The starting design was a 64-residue helical minibinder that lay with its first two helices against a RING-type domain-containing protein from Agaricomycetes incertae sedis. All structures and binding effects described here were computed, and none was measured in a laboratory.

The target sequence, which may be one domain of the protein, was: MVQDILGPASPGAQGGAAPAGGADDEAATALQGRIEMQRRRVTKDGRVKLKLTLLGAVVDKCGICLSQFKDRDEAMLGPKCQHAYHDRCLRRWLAMNRTCPICREALSLGEE

The starting binder sequence was: SRARARAFIDDLREGVDEILERRRRGEAEEDAREARRRFNNYKEIFDSPIVREGLDELIERLAQ

The binder's first helix ran from the target helix bearing Arg88, Arg92, Trp93 and Met96 to the target loop spanning Lys61 to Gln68. The second helix met the same loop and reached back to Trp93. Each new design was made from, and compared with, the best sequence so far, called the parent sequence. Throughout, replaced residues belong to the binder, and their contacts are with the target unless stated otherwise.

The first design had valine in place of Leu12, isoleucine in place of Asp31 and lysine in place of Arg38. Leu12 had rested on Ile64 and Cys65, Asp31 had formed a salt bridge with Lys61, and Arg38 had hydrogen-bonded to the Gly63 backbone while touching Leu66 and Ile102. Together, the replacements were predicted to make the binder bind worse, and no reliable pose emerged. All three altered the hold on one target loop, so none could be blamed alone.

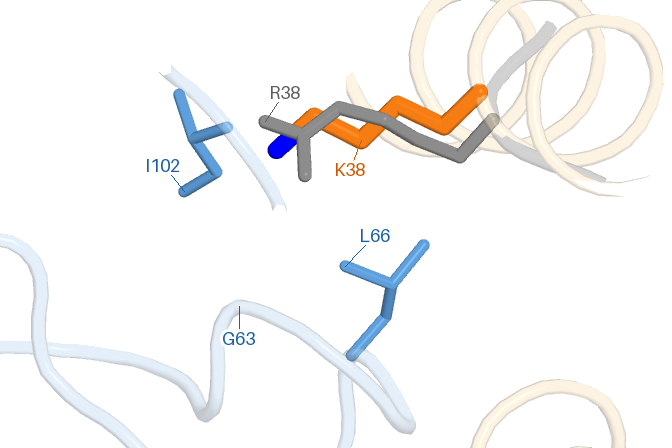
Lysine in place of Arg38 near Gly63, Leu66 and Ile102, with the old side chain gray, the new one orange and target residues blue. The close-ups each come from a single predicted structure, whose polar contacts are dashed; the description keeps to bonds found in a majority of the models.

The next design placed methionine at Phe8, isoleucine at Tyr42 and arginine at Phe46. Both phenylalanines had lain against Trp93 and Met96, while Tyr42 had touched Trp93 and hydrogen-bonded to the Ile64 backbone. According to the model, this combination probably lowered affinity a great deal. The binder could not be placed with confidence, plausibly because the aromatic cluster around Trp93 had been dismantled.

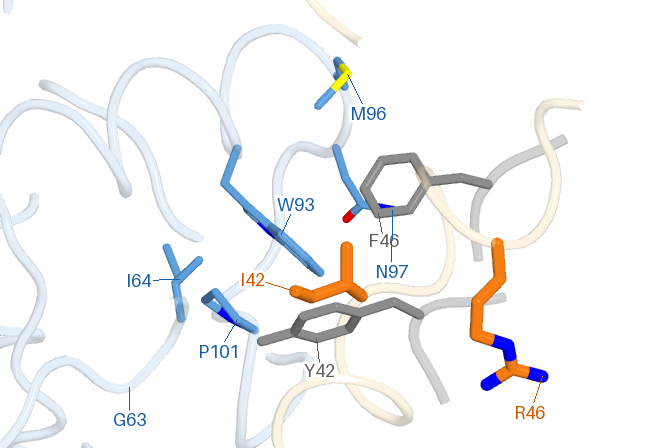
Isoleucine in place of Tyr42 and arginine in place of Phe46, laid onto the parent pose near Ile64, Trp93 and Met96.

Tryptophan in place of Arg4, valine in place of Phe8 and tyrosine in place of Gly15 followed. Arg4 had grazed Ala95 and Met96, Phe8 had covered Trp93 and Met96, and Gly15 had sat just within reach of Cys65 and Ser67. Predicted binding trailed that of the parent sequence, and the pose was uncertain. Loss of the ring at position 8 or crowding at position 15 could each have contributed.

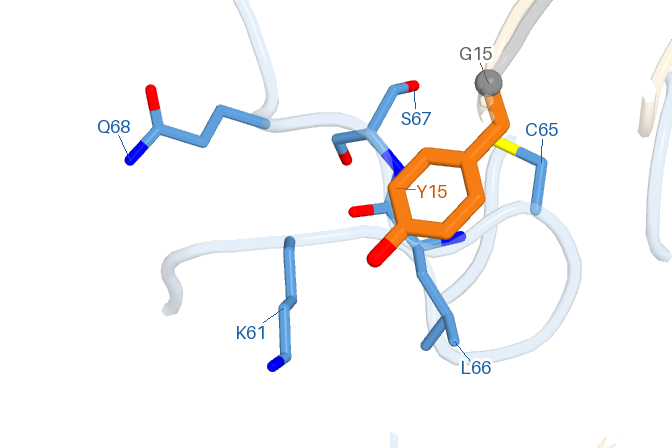
Tyrosine in place of Gly15, laid onto the parent pose beside Cys65, Leu66 and Ser67.

Aspartate was then tested in place of Glu18, a first-helix residue resting against Ser67. In the prediction this was a neutral replacement for binding, and it was not retained. The shorter acid still reached Ser67, suggesting some freedom in side-chain length here.

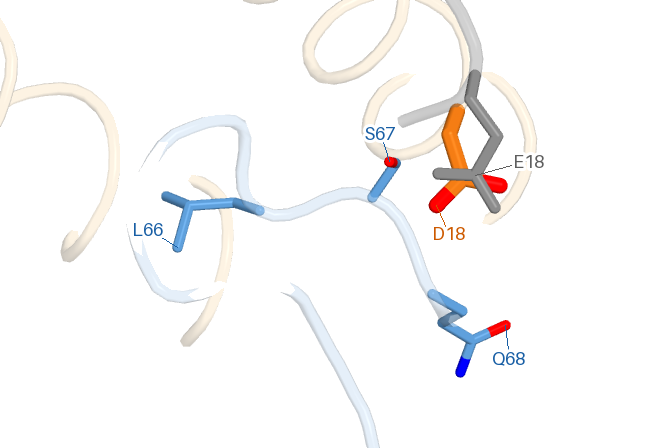
Aspartate in place of Glu18, with Leu66, Ser67 and Gln68.

Another design combined glutamine in place of Leu12, methionine in place of Ile19 and histidine in place of Asp31. The original residues had met Ile64 and Cys65, Leu66, and Lys61, respectively. The set was predicted to make binding far worse and gave no dependable pose. A polar amide on a nonpolar patch and the removal of a salt-bridging acid were both plausible causes.

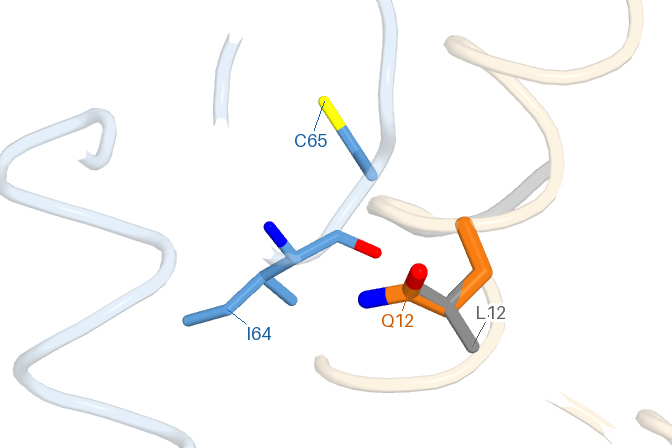
Glutamine in place of Leu12, laid onto the parent pose at Ile64 and Cys65.

Tryptophan was introduced in place of Glu34, which had formed a salt bridge from the second helix to Lys61. The model indicated that this probably lowered affinity, and it did not settle on a pose. Because the replacement stood alone, it implied that the acid mattered, that the bulky indole fitted poorly, or both.

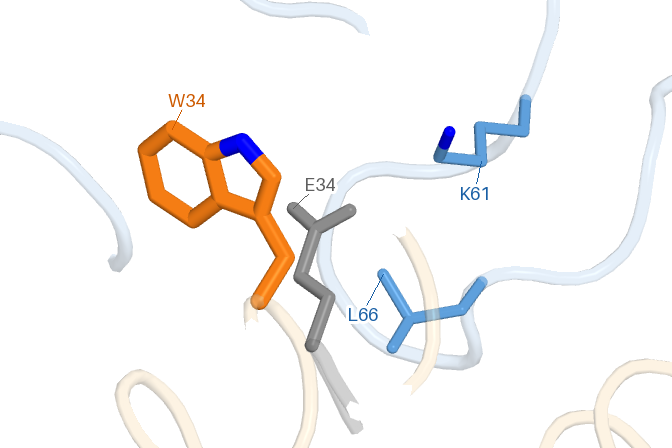
Tryptophan in place of Glu34, near Lys61 and Leu66.

Serine was tried in place of Ala7, which had touched Arg92 and made a backbone hydrogen bond to it. Computed binding resembled that of the parent sequence, which was kept. Serine preserved both interactions, as might be expected of another small residue when the hydrogen bond involves the backbone. Elsewhere, the binder's Glu27 gained a salt bridge to the target's Arg47, without evident benefit.

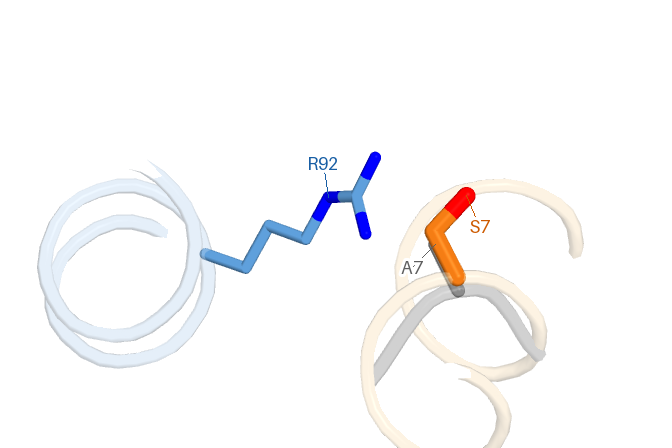
Serine in place of Ala7, beside Arg92.

A further design carried lysine in place of both Asp11 and Arg38, with alanine in place of Tyr42. Asp11 had formed salt bridges with Arg88 and Arg92 and touched Cys89, while Arg38 and Tyr42 had hydrogen-bonded to the backbone at Gly63 and Ile64. This amounted to a large predicted downgrade, with no trustworthy pose. Lysine at position 11 may have been repelled by the arginines, although the loss of the tyrosine ring or the change at position 38 could also have been responsible.

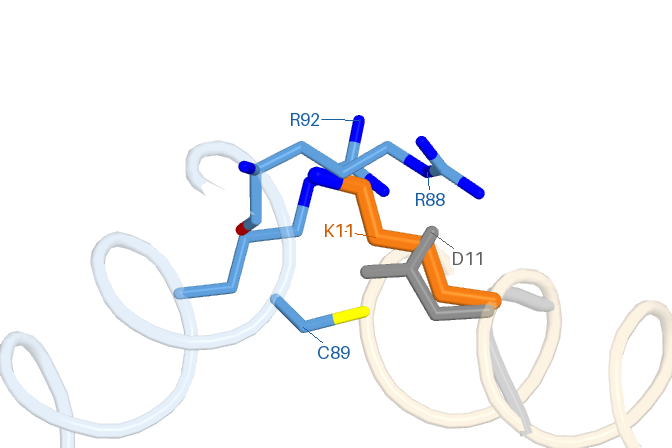
Lysine in place of Asp11, laid onto the parent pose among Arg88, Cys89 and Arg92.

Isoleucine was next put in place of Val51, a third-helix residue with no consistent target contact. The replacement was predicted to make the binder bind better, and this design became the parent sequence. Ile51 reached Met96, so its extra methylene group probably extended the nonpolar surface already supplied by the binder's Phe8 and Phe46.

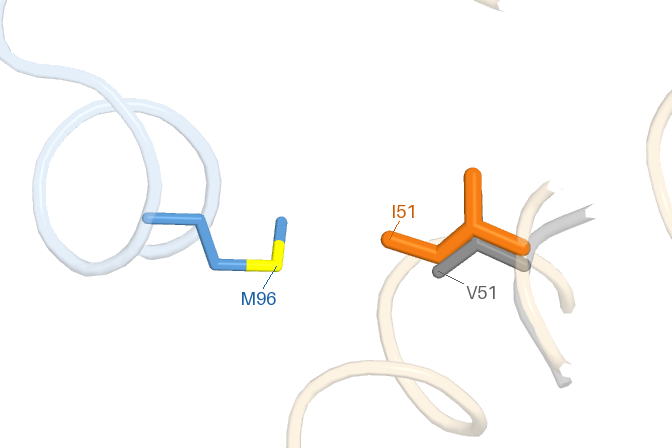
Isoleucine in place of Val51, near Met96.

On this background, tyrosine was tested in place of Asn41, which had only brushed Arg104 from the second helix. By the model's estimate, affinity was probably unaltered, and the parent sequence stood. The ring did lie against Arg104, but this peripheral contact apparently added little.

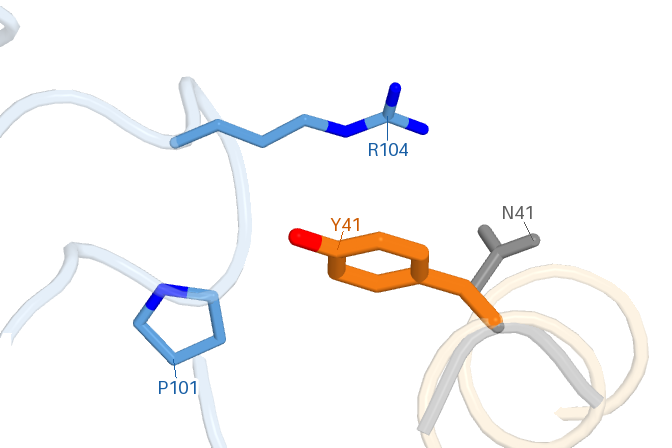
Tyrosine in place of Asn41, with Pro101 and Arg104.

Phenylalanine was then placed at Arg38, which in this parent hydrogen-bonded to the Gly63 backbone and leaned on Leu66. Predicted binding fell behind that of the parent sequence. The ring made only glancing contact with Gly63 and Ile102. It has no donor to offer a backbone carbonyl, and the loss of that hydrogen bond and of the Leu66 contact probably explained the decline.

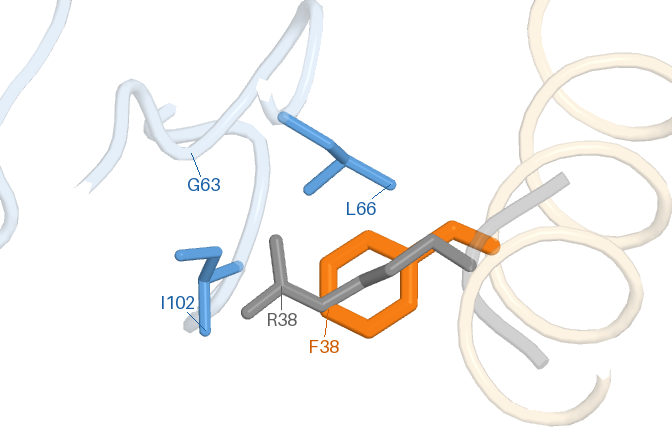
Phenylalanine in place of Arg38, with Gly63, Leu66 and Ile102.

The following design had isoleucine in place of Ala35, a second-helix residue in faint contact with Leu66. The model treated this as a severe downgrade to binding and offered no reliable pose. A branched side chain probably lacked room where the helix passed close to Leu66, even though both partners were nonpolar.

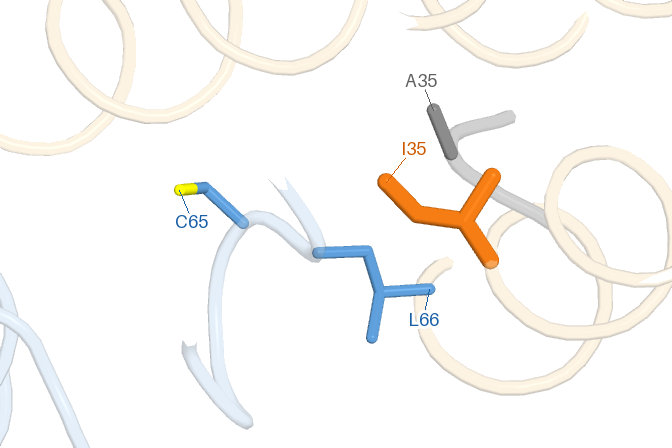
Isoleucine in place of Ala35, beside Cys65 and Leu66.

Leucine was tried in place of Glu18, the neighbor of Ser67. This was predicted to make the binder bind worse. Leucine still touched Ser67, so the contacts did not explain the difference. Since aspartate had been tolerated, the position may have preferred an acidic or polar group.

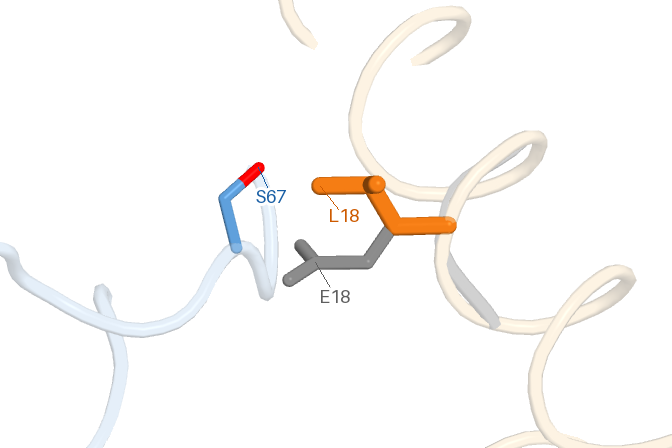
Leucine in place of Glu18 beside Ser67, with the parent binder laid onto the new pose.

Isoleucine in place of both Leu12 and Glu18 was then combined with methionine in place of Phe39. Leu12 had contacted Ile64 and Cys65, Glu18 had contacted Ser67, and Phe39 had skimmed Ile64. The calculation suggested a sharp drop in affinity and left the pose unresolved. Isoleucine branches closer to the backbone than leucine and may have fitted position 12 poorly, but its effect could not be separated from the others.

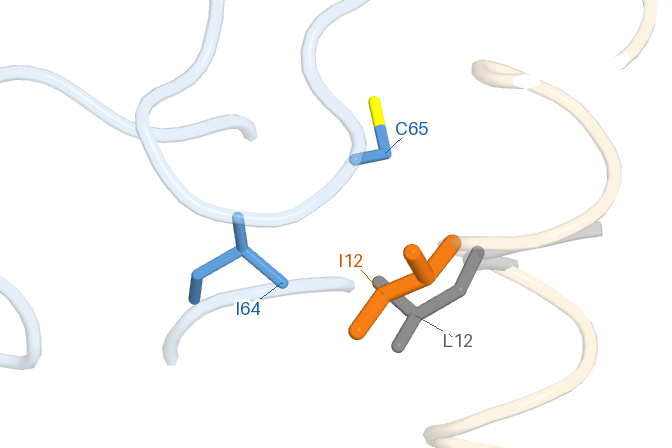
Isoleucine in place of Leu12, near Ile64 and Cys65.

The next design had alanine in place of both Arg4 and Val16, and proline in place of Asp47. In this parent, Arg4 lay against Ala95 and Met96, whereas first-helix Val16 and loop residue Asp47 made no lasting target contact. Predicted binding surpassed that of the parent sequence, and all three replacements were carried forward. None of the new residues steadily touched the target, leaving the gain unexplained by contacts. Proline may have stiffened the loop, or removing arginine may have eased repulsion from a basic surface, but neither was tested alone.

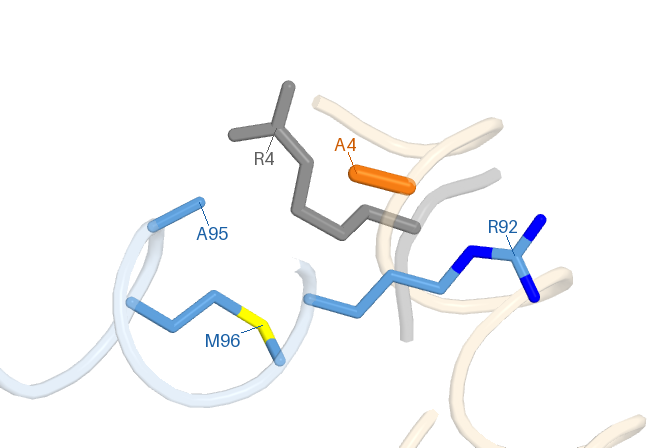
Alanine in place of Arg4, with Arg92, Ala95 and Met96.

Tyrosine in place of Asn41 was examined again in the new parent, where the asparagine had no persistent target contact. It was a neutral replacement for predicted binding and was not adopted. Tyr41 both touched Arg104 and hydrogen-bonded to it, illustrating that an added interaction need not improve a design.

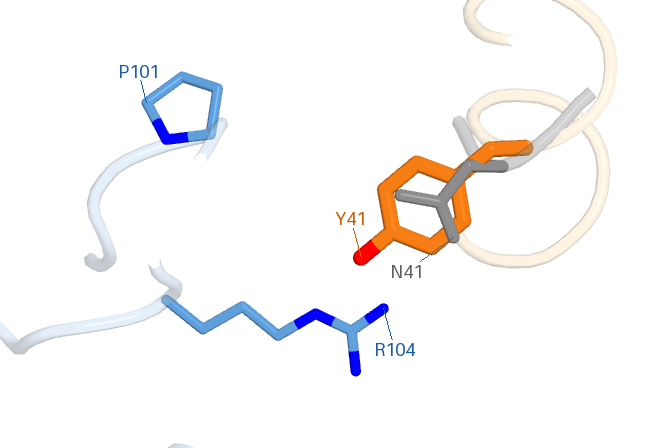
Tyrosine in place of Asn41 in the updated binder, near Pro101 and Arg104.

Leucine in place of Glu18 was next joined by asparagine in place of Glu34 and lysine in place of Phe39. Glu18 had touched Ser67, Glu34 had paired with Lys61, and Phe39 had lightly met Ile64 and Cys65. The combination was predicted to make binding much worse, and no credible pose was found. Leucine at position 18 had already been unfavorable alone, and losing an acid opposite Lys61 while putting a charge near Ile64 may have compounded the effect.

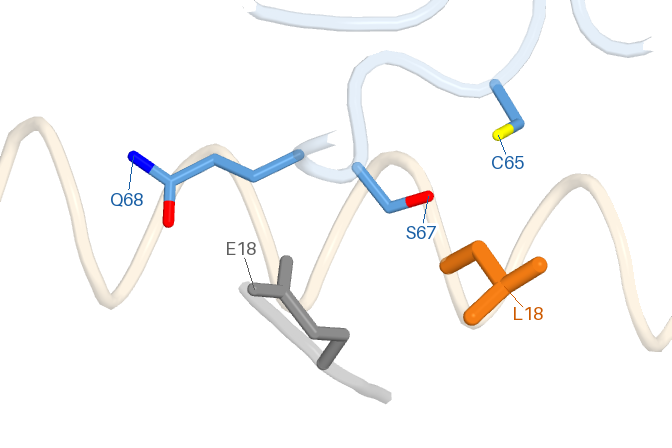
Leucine in place of Glu18, laid onto the parent pose near Cys65, Ser67 and Gln68.

Another design introduced glutamine in place of Ala7, serine in place of Phe8 and lysine in place of Asp31. Ala7 had adjoined Arg92, Phe8 had rested on Trp93 and Met96, and Asp31 had formed a salt bridge with Lys61. According to the model, affinity probably fell steeply, and the binder's placement became uncertain. Serine could hardly cover the same nonpolar surface, and Lys31 would face a like charge, though the individual contributions remained unknown.

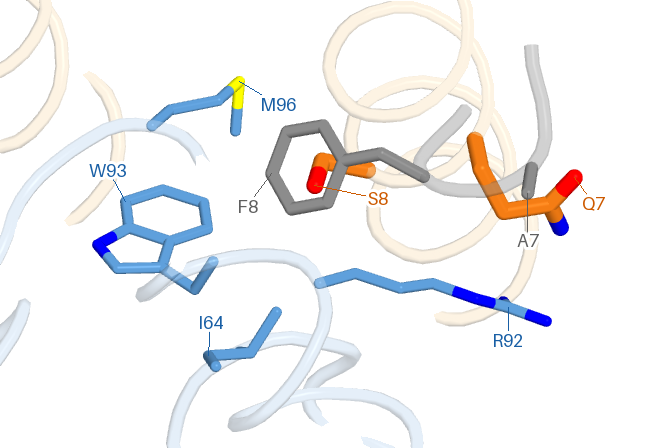
Serine in place of Phe8 and glutamine in place of Ala7, with Arg92, Trp93 and Met96.

Valine was then tested in place of Asp11, which had touched Arg88, Cys89 and Arg92 and formed salt bridges with both arginines. Predicted binding far surpassed that of the parent sequence, and the replacement was kept. Val11 retained contact with the same residues without the salt bridges, and the binder's Phe8 now also reached Arg92. The site probably suited a compact nonpolar group lying against Cys89 and the aliphatic stems of the arginines. Aspartate may have paid more to shed its water than its salt bridges returned.

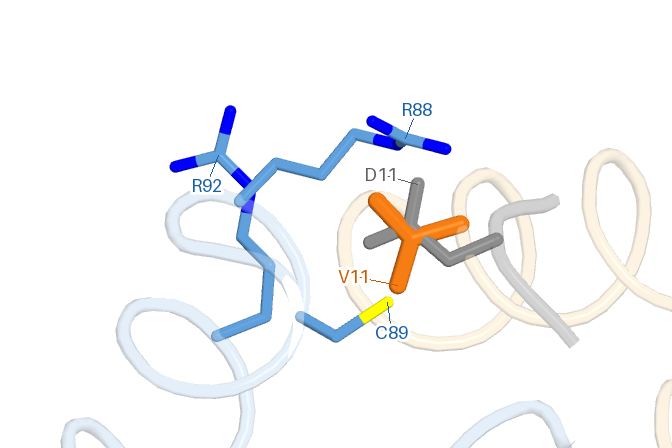
Valine in place of Asp11, among Arg88, Cys89 and Arg92.

This design was the best overall, with a confidently modelled interface and far better predicted binding than the start. It carried alanine in place of Arg4 and Val16, valine in place of Asp11, proline in place of Asp47 and isoleucine in place of Val51.

Its sequence was: SRAAARAFIDVLREGADEILERRRRGEAEEDAREARRRFNNYKEIFPSPIIREGLDELIERLAQ

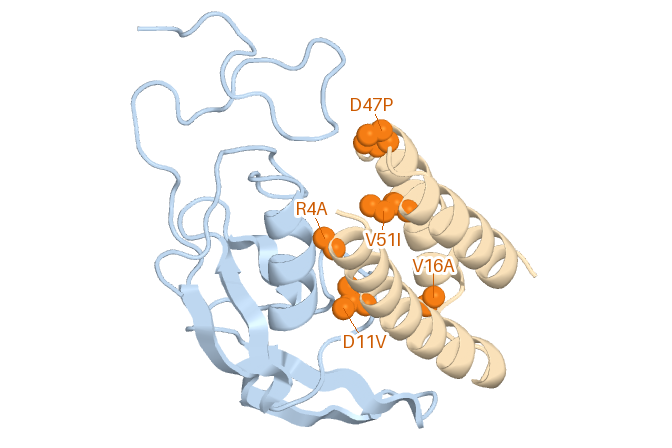
The final complex, with the target pale blue, the binder pale orange and side chains that differ from the start shown as orange spheres.

Taken together, the predictions favored a nonpolar face against the target helix. The binder's Phe8, Tyr42, Ile45 and Phe46 surrounded the target's Trp93, with Ile51 extending the cover over Met96. Compact, nonpolar valine was preferred to aspartate at binder position 11, while the binder's Glu14 maintained a salt bridge to the target's Arg88. Along the target loop, the favored design set Leu12 against Ile64 and Cys65, and Ile19 and a small Ala35 against Leu66. It also kept hydrogen bonds from Arg38 and Tyr42 to the target backbone, acids at positions 31 and 34 opposite Lys61, and an acid at position 18 beside Ser67.

The predictions disfavored tryptophan at binder position 34, isoleucine at 35, phenylalanine at 38 and leucine at 18, each of which was tested alone. They also argued against removing the aromatic rings around the target's Trp93, altering the binder's Leu12, or placing positive charge at positions 11 and 31, although that evidence came only from combined replacements. Added contact with the target's Arg104 brought no predicted gain, and the clearest benefits came from well-fitted nonpolar side chains near its Cys89 and Met96.